An arginine flanked by phenylalanines stood out on a helix of the target, the bacterial large ribosomal subunit protein uL29. The binder designed against this site was an antibody Fv. All structures and effects on binding described here were computed predictions, presumably reasonable guesses, and none was measured.

Target sequence: MPKTTTTYGDLLGKTPDELRAELKAAKEELFQLRFQLAIKQLENTAKIGEVRHRVAQLTAALNESLLKAKGA

Starting Fv: VH: EVQLVQSGPELKKPGASVKVSCKASGYTFTDAFMNWVRQAPGQGLEWMGWIDPEEGRLTYADDFKGRFVFSLDTSVSTAYLQISSLKAEDTAVYYCERLGYDPNWGQGTLVTVSS VL: DIQVTQSPSSLSASVGDRVTITCITSTDVKNYMNWYQQKPGKVPKLLISGTSKLEPGVPSRFSGSGSGTDFTLTISSLQPEDVATYYCLQVYNTPFTFGQGTKVEIK

Computed backbone of the complex, before any changes:
Amino acid sequence: MPKTTTTYGDLLGKTPDELRAELKAAKEELFQLRFQLAIKQLENTAKIGEVRHRVAQLTAALNESLLKAKGA
Amino acid sequence: EVQLVQSGPELKKPGASVKVSCKASGYTFTDAFMNWVRQAPGQGLEWMGWIDPEEGRLTYADDFKGRFVFSLDTSVSTAYLQISSLKAEDTAVYYCERLGYDPNWGQGTLVTVSS
Amino acid sequence: DIQVTQSPSSLSASVGDRVTITCITSTDVKNYMNWYQQKPGKVPKLLISGTSKLEPGVPSRFSGSGSGTDFTLTISSLQPEDVATYYCLQVYNTPFTFGQGTKVEIK
């Protein structure tokens, strides 16, 4: 099992500001991986899929967090 | 199969504008950076800059800051190069290119600027 | 900006000759050098990425070497179909920079 097993439930425990910061960092990581792939320097191409999934999870958690704030 | 298909040749007068299109097919348009490369008649290749279709990040090489504008329409998988205030020295073939991929070049668009 | 100086600007050689083309960069670009071939009237084609990685379908007579600031494209035995202009491109930092090109002809 991977050592970094952050669940979606763990993300929902974070503030919108924390989620925005992590989302920004994940998007920057994805950009750098895609750049490395384009210049044929990326060894672990599976990492792109992993980081894309993490971006999707963070996006969903942030949206859910913002909806709960509005519904309150 | 991957294709980059560019718009046809253009004949323009100095001071006019031109917009070159580069339509991508055969891959997910947002997966790859799009580069623009200029080749003046009988000259070498010049890297003009790039645009990332996923996030819209772009960079222009110094000689291409100003009159040259990159843009996208992701709904039709198309990249654009617009050149304003055309000068005679803008006469060249303009290529779109997916950096580091094969096949990775459009067929080129000749822009001729002549009085 | 990283300057790339390519030499020679042109050369003429016989079929079967060994041909070398050199690119020198103004700063360290590690192994981030690509090589392109442009045959007359054609669009450019990527031959080598990452200094030495031969692209699929490229004949094994092509090879790349170097690192840091000094890079070489070698054609071990020149063939008639290799008549083209060759360009290096550093992809270490934007703006990316092409060498000026080397026109290769058959005597």

Heavy and light chain residues carry the prefixes H: and L:, and target residues carry none. Numbering is sequential along each chain.

In the starting model, R34 formed salt bridges with H:D52 and H:E54 and hydrogen bonds with the backbone of H:T30 and H:D31. Aromatic binder residues covered F31 and F35, while the light chain met I39 and the loop residues K40 and Q41.

## Candidate 1: H:T30 and L:S49

The changes were T to S at position H:30 and S to D at position L:49. Against the starting sequence, the candidate was predicted to bind more weakly. H:T30 had held R34 through its backbone, and the framework residue L:S49 had grazed K40. Aspartate might seem a good partner for that lysine, but the candidate could not be placed reliably, leaving the cause unknown.

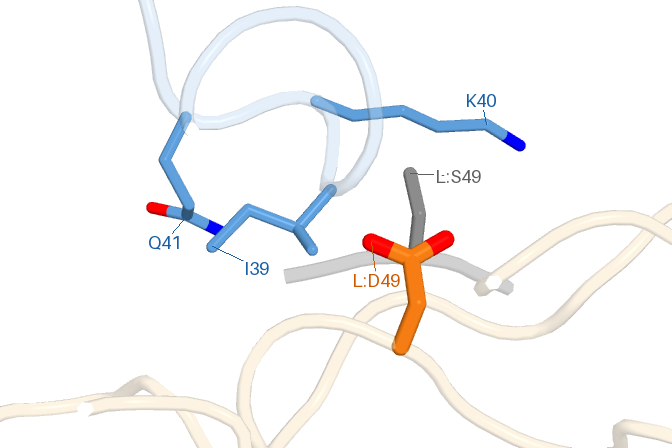
S to D at position L:49, with the old side chain gray, the new one orange, and target residues I39, K40 and Q41 blue. Each close-up shows one of several predicted models, with close polar atoms joined by dashes; the text counts only contacts that most of the models share.

## Candidate 2: L:Y32 and L:V91

This candidate combined Y to W at position L:32 with V to F at position L:91. Of the two designs, the better predicted binder was the parent sequence. Both original residues had rested against I39, and the tyrosine also against Q41. The larger replacements may have crowded that spot, although no dependable model of the complex emerged to show it.

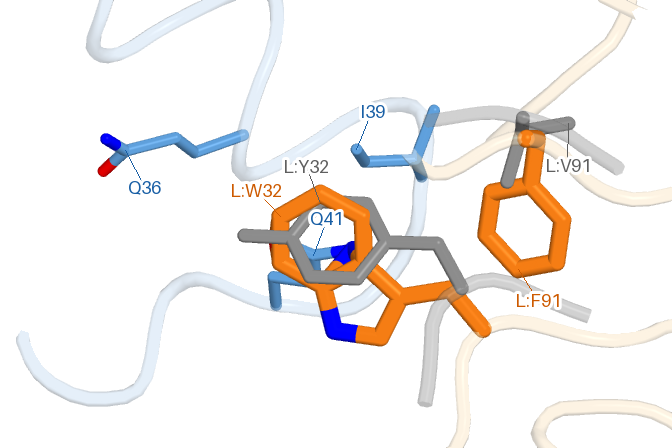
Y to W at position L:32 and V to F at position L:91, with Q36, I39 and Q41.

## Candidate 3: L:Y32

Applied alone, Y to N at position L:32 was predicted to be neutral for binding, and it was not kept. Asparagine gave up the ring's contact with I39, but stayed against Q41 and added a hydrogen bond to it. H:L99 also left I39. The polar gain plausibly offset the lost packing.

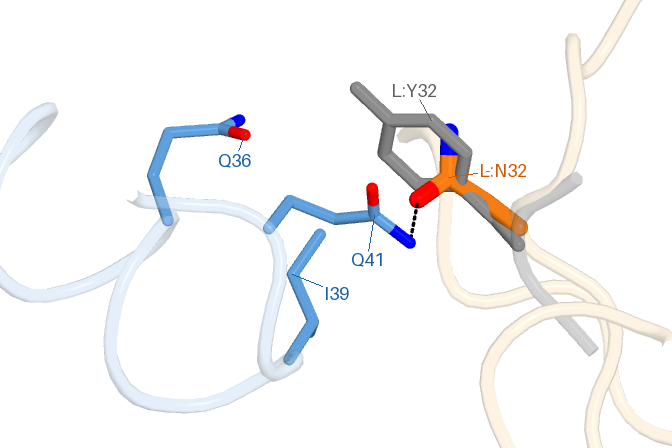
Y to N at position L:32, with Q36, I39 and Q41.

## Candidate 4: H:G100 and L:F96

With G to A at position H:100 and F to Y at position L:96, modelled binding was weaker than the parent's. The glycine had brushed A38 and K40, and the phenylalanine had lain against F35. The candidate's placement was too uncertain to implicate either the added methyl or the added hydroxyl.

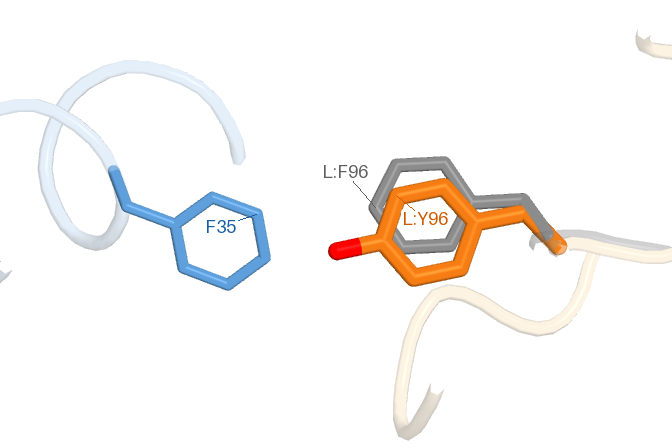
F to Y at position L:96 beside F35, with the candidate laid onto the parent's pose.

## Candidate 5: H:P103

Between the parent sequence and a candidate with P to R at position H:103, the better predicted binder was the candidate, by a wide margin. It became the parent. The proline, in CDR-H3, had made no lasting target contact, whereas arginine hydrogen-bonded to the backbone of L37 and A38 and lay along K40.

The surrounding interface shifted too. H:W50 moved from F31 to A38 and I39, H:Y101 gained L37, H:L99 lost I39, and L:F96 lost F35. Arginine suits the exposed carbonyls at a helix end, but the benefit may also have come from freeing the loop of a rigid proline.

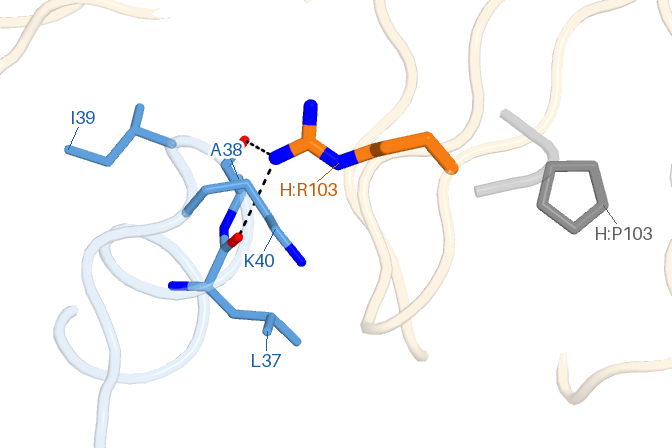
P to R at position H:103 beside L37, A38, I39 and K40, with the parent laid onto the candidate's pose.

## Candidate 6: H:R57 and H:Y101

Together, R to D at position H:57 and Y to F at position H:101 were computed to be neutral, so the parent remained. Aspartate lost the salt bridge to E28 and most of the contact with F31. Phenylalanine kept the packing on L37 and T45 and the backbone bond to K40, but lost the hydrogen bond to the T45 backbone. New contacts between H:D31 and R52 may have compensated.

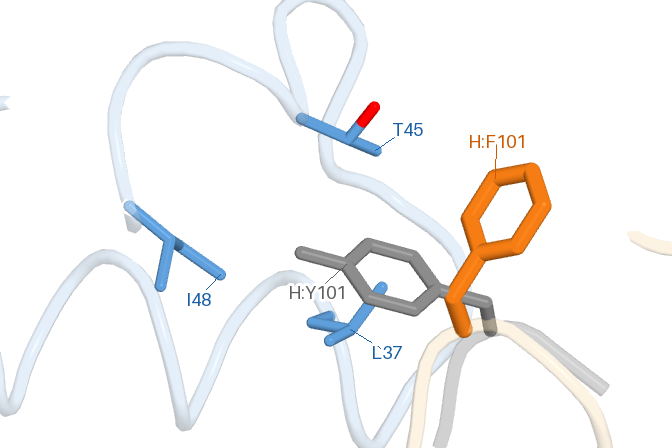
Y to F at position H:101, with L37, T45 and I48.

## Candidate 7: H:E54 and L:F96

Next came E to L at position H:54 and F to W at position L:96. Against the parent sequence, this candidate was predicted to bind more tightly, and both changes were carried forward. Leucine surrendered the salt bridges to R34 and R52 but still leaned on R34. Tryptophan spanned F35 and I39, where phenylalanine had by then reached only I39.

Elsewhere H:E55 gained a salt bridge to K27, H:W50 left A38 and I39, and H:R103 lost its bond to L37. Broader nonpolar coverage was a plausible cause of the gain, though this candidate could not apportion it.

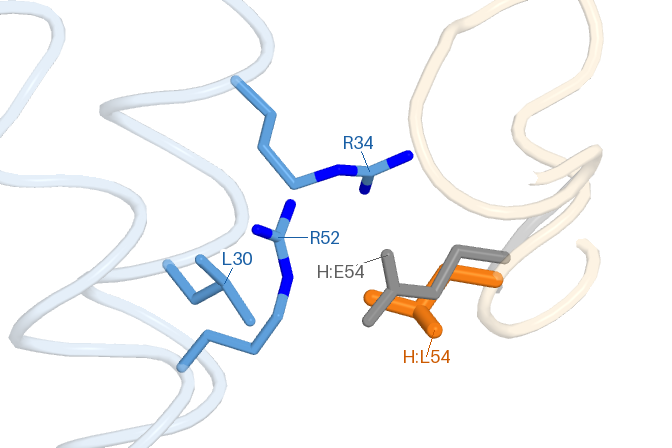
E to L at position H:54, with L30, R34 and R52.

## Candidate 8: H:W50 and L:Y32

The changes were W to Y at position H:50 and Y to S at position L:32. Of candidate and parent, the parent was expected to bind better. The smaller ring at H:50 kept F35 but lost F31, while serine lost I39 and scarcely reached Q41. Since asparagine had been tolerated at L:32, the loss of that ring alone seemed an incomplete explanation.

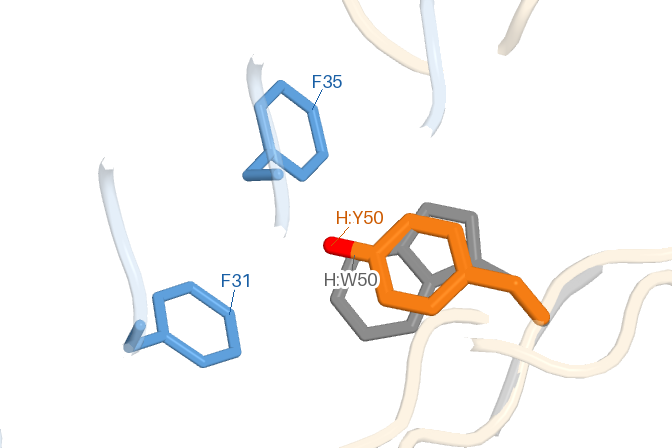
W to Y at position H:50, with F31 and F35.

## Candidate 9: H:G100 and L:W96

Pairing G to S at position H:100 with W to F at position L:96 was predicted to harm binding. Serine, like glycine, only skimmed L37 and K40, and phenylalanine still met F35 and I39. Farther away, H:W50 gained A38, but the hydrogen bonds from H:D31 to R34 and from L:N31 to Q41 disappeared. Either change may have altered how the Fv was seated.

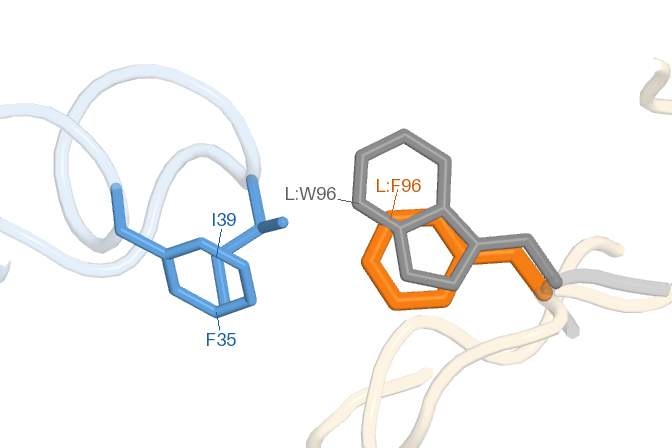
W to F at position L:96, with F35 and I39.

## Candidate 10: H:L99

With L to N at position H:99, predicted binding was far weaker than that of the parent sequence. Both side chains sat against A38, so the contacts did not explain the drop. One likely reason was the cost of stripping water from an amide to place it beside a methyl group.

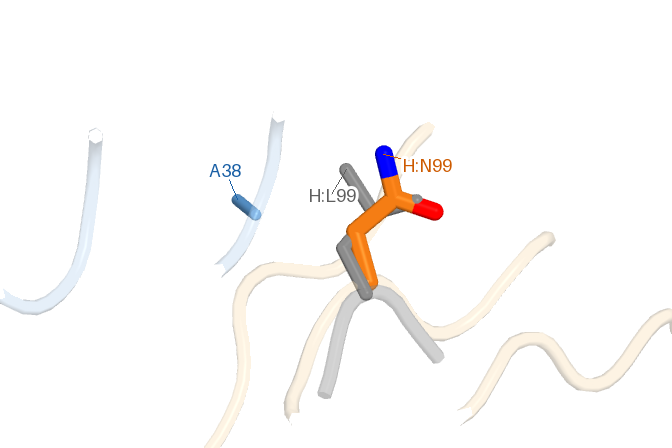
L to N at position H:99, with A38.

## Candidate 11: H:D31

After D to Y at position H:31, neither candidate nor parent was clearly the better predicted binder, and the parent stayed. The backbone hydrogen bond to R34 survived, while the salt bridge to R52 gave way to packing. An aromatic ring can lie favorably against arginine, which may have made the exchange even.

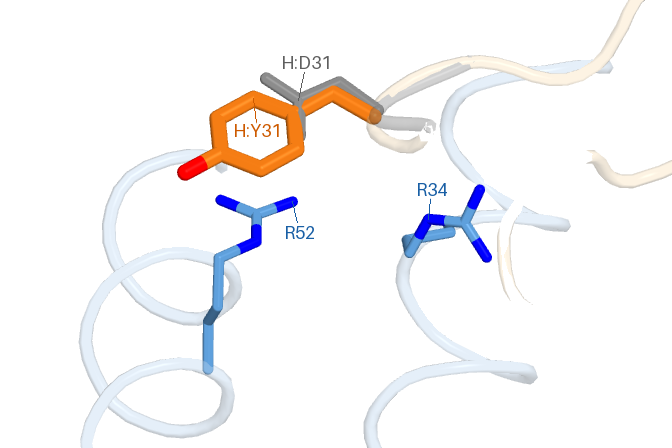
D to Y at position H:31, with R34 and R52.

## Candidate 12: H:E55 and L:S49

The combination of E to T at position H:55 and S to G at position L:49 was predicted to benefit binding, and it became the parent sequence. Threonine lost the salt bridge to K27 and only grazed F31, and glycine retained little of serine's contact with K40. Meanwhile H:D52 gained packing on F31, L:N31 gained a backbone hydrogen bond to Q41, and H:Y101 lost its bond to K40. The smaller residues perhaps let their neighbors settle better, but neither could be credited alone.

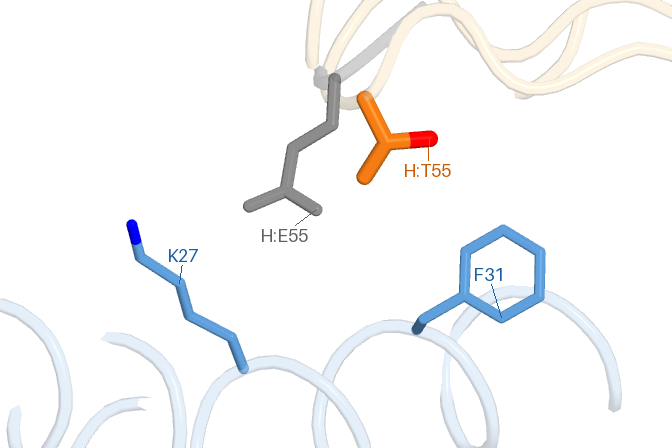
E to T at position H:55, with K27 and F31.

## Candidate 13: H:D31 and L:N31

Carrying D to F at position H:31 and N to K at position L:31, the candidate was modelled to bind about as well as the parent, which was retained. Phenylalanine replaced the R52 salt bridge with packing and lost the backbone bond to R34. Lysine kept the backbone bond to Q41 but not the side-chain one. Both positions appeared tolerant.

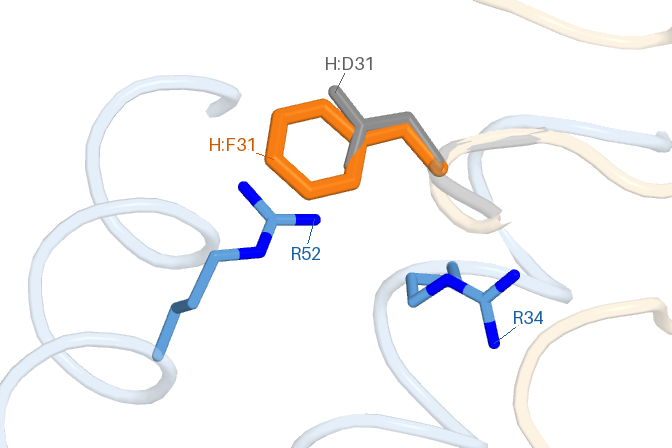
D to F at position H:31, with R34 and R52.

## Candidate 14: H:R103

The charge was reversed by R to E at position H:103. Of the two designs, neither was predicted to bind better, and arginine stayed. Glutamate lost the bond to A38 and the packing on K40, but also removed a positive charge near that lysine, and H:G100 gained a backbone bond to K40. This suggested that the earlier gain owed more to removing proline than to arginine's own contacts.

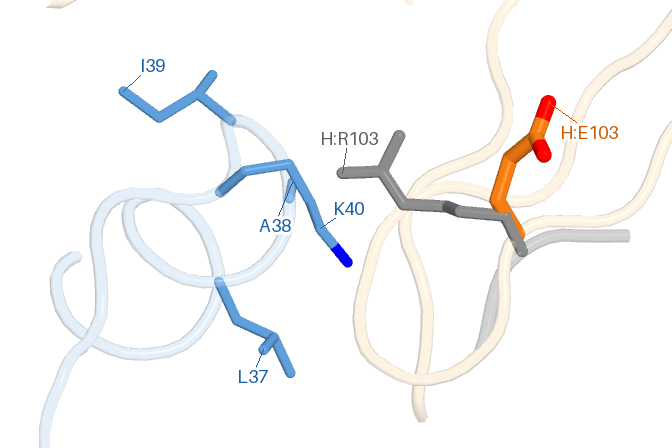
R to E at position H:103, with L37, A38, I39 and K40.

## Candidate 15: H:F33 and H:R103

Applied together, F to I at position H:33 and R to F at position H:103 were predicted to be detrimental. H:F33 had covered F31, R34, F35 and A38, whereas isoleucine reached only F35. H:F103 found no stable partner. Because glutamate had been tolerated there without contacts, the lost ring at H:33 was the likelier cause, though it was not tested alone.

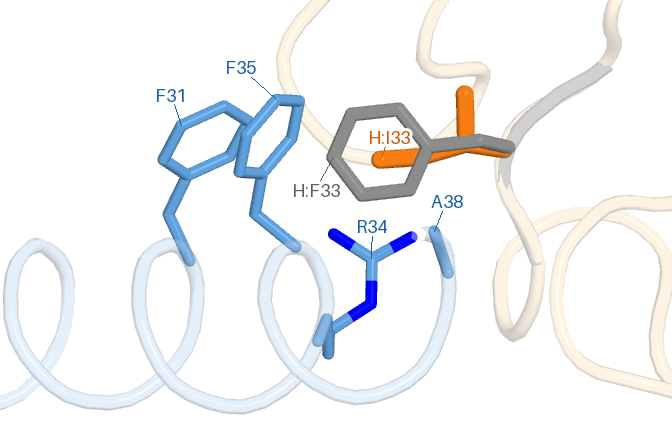
F to I at position H:33, with F31, R34, F35 and A38.

## What the site favored

Candidate 12 was the best design overall, with a confidently modelled interface and far better predicted binding than the start. It differed from the start by H:L54, H:T55, H:R103, L:G49 and L:W96.

Final Fv: VH: EVQLVQSGPELKKPGASVKVSCKASGYTFTDAFMNWVRQAPGQGLEWMGWIDPLTGRLTYADDFKGRFVFSLDTSVSTAYLQISSLKAEDTAVYYCERLGYDRNWGQGTLVTVSS VL: DIQVTQSPSSLSASVGDRVTITCITSTDVKNYMNWYQQKPGKVPKLLIGGTSKLEPGVPSRFSGSGSGTDFTLTISSLQPEDVATYYCLQVYNTPWTFGQGTKVEIK

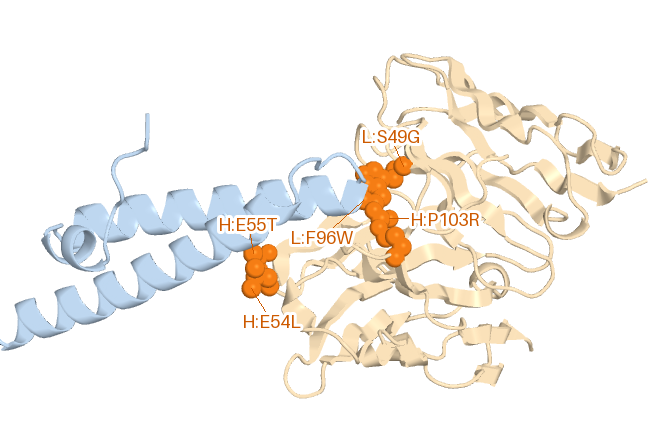
The final complex, with the target pale blue, the binder pale orange, and side chains that differ from the start as orange spheres.

The predictions favored a nonpolar cradle for the helix: H:F33 across its face, H:W50 and L:W96 on F35, leucine at H:99 against A38, and an aromatic ring at H:101 against L37 and T45. L:Y32, L:V91 and L:W96 gathered around I39. Polar contacts bordered this core, with H:D52 and the CDR-H1 backbone holding R34, L:E55 pairing with K40, and L:N31 bonding to Q41.

Peripheral salt bridges from H:31, H:54, H:55 and H:57 appeared dispensable. The predictions argued most clearly against proline at H:103 and a polar amide at H:99. On the weaker evidence of paired changes, they also disfavored smaller residues at H:33 and H:50, added bulk at L:32 and L:91, and replacing the glycine at H:100.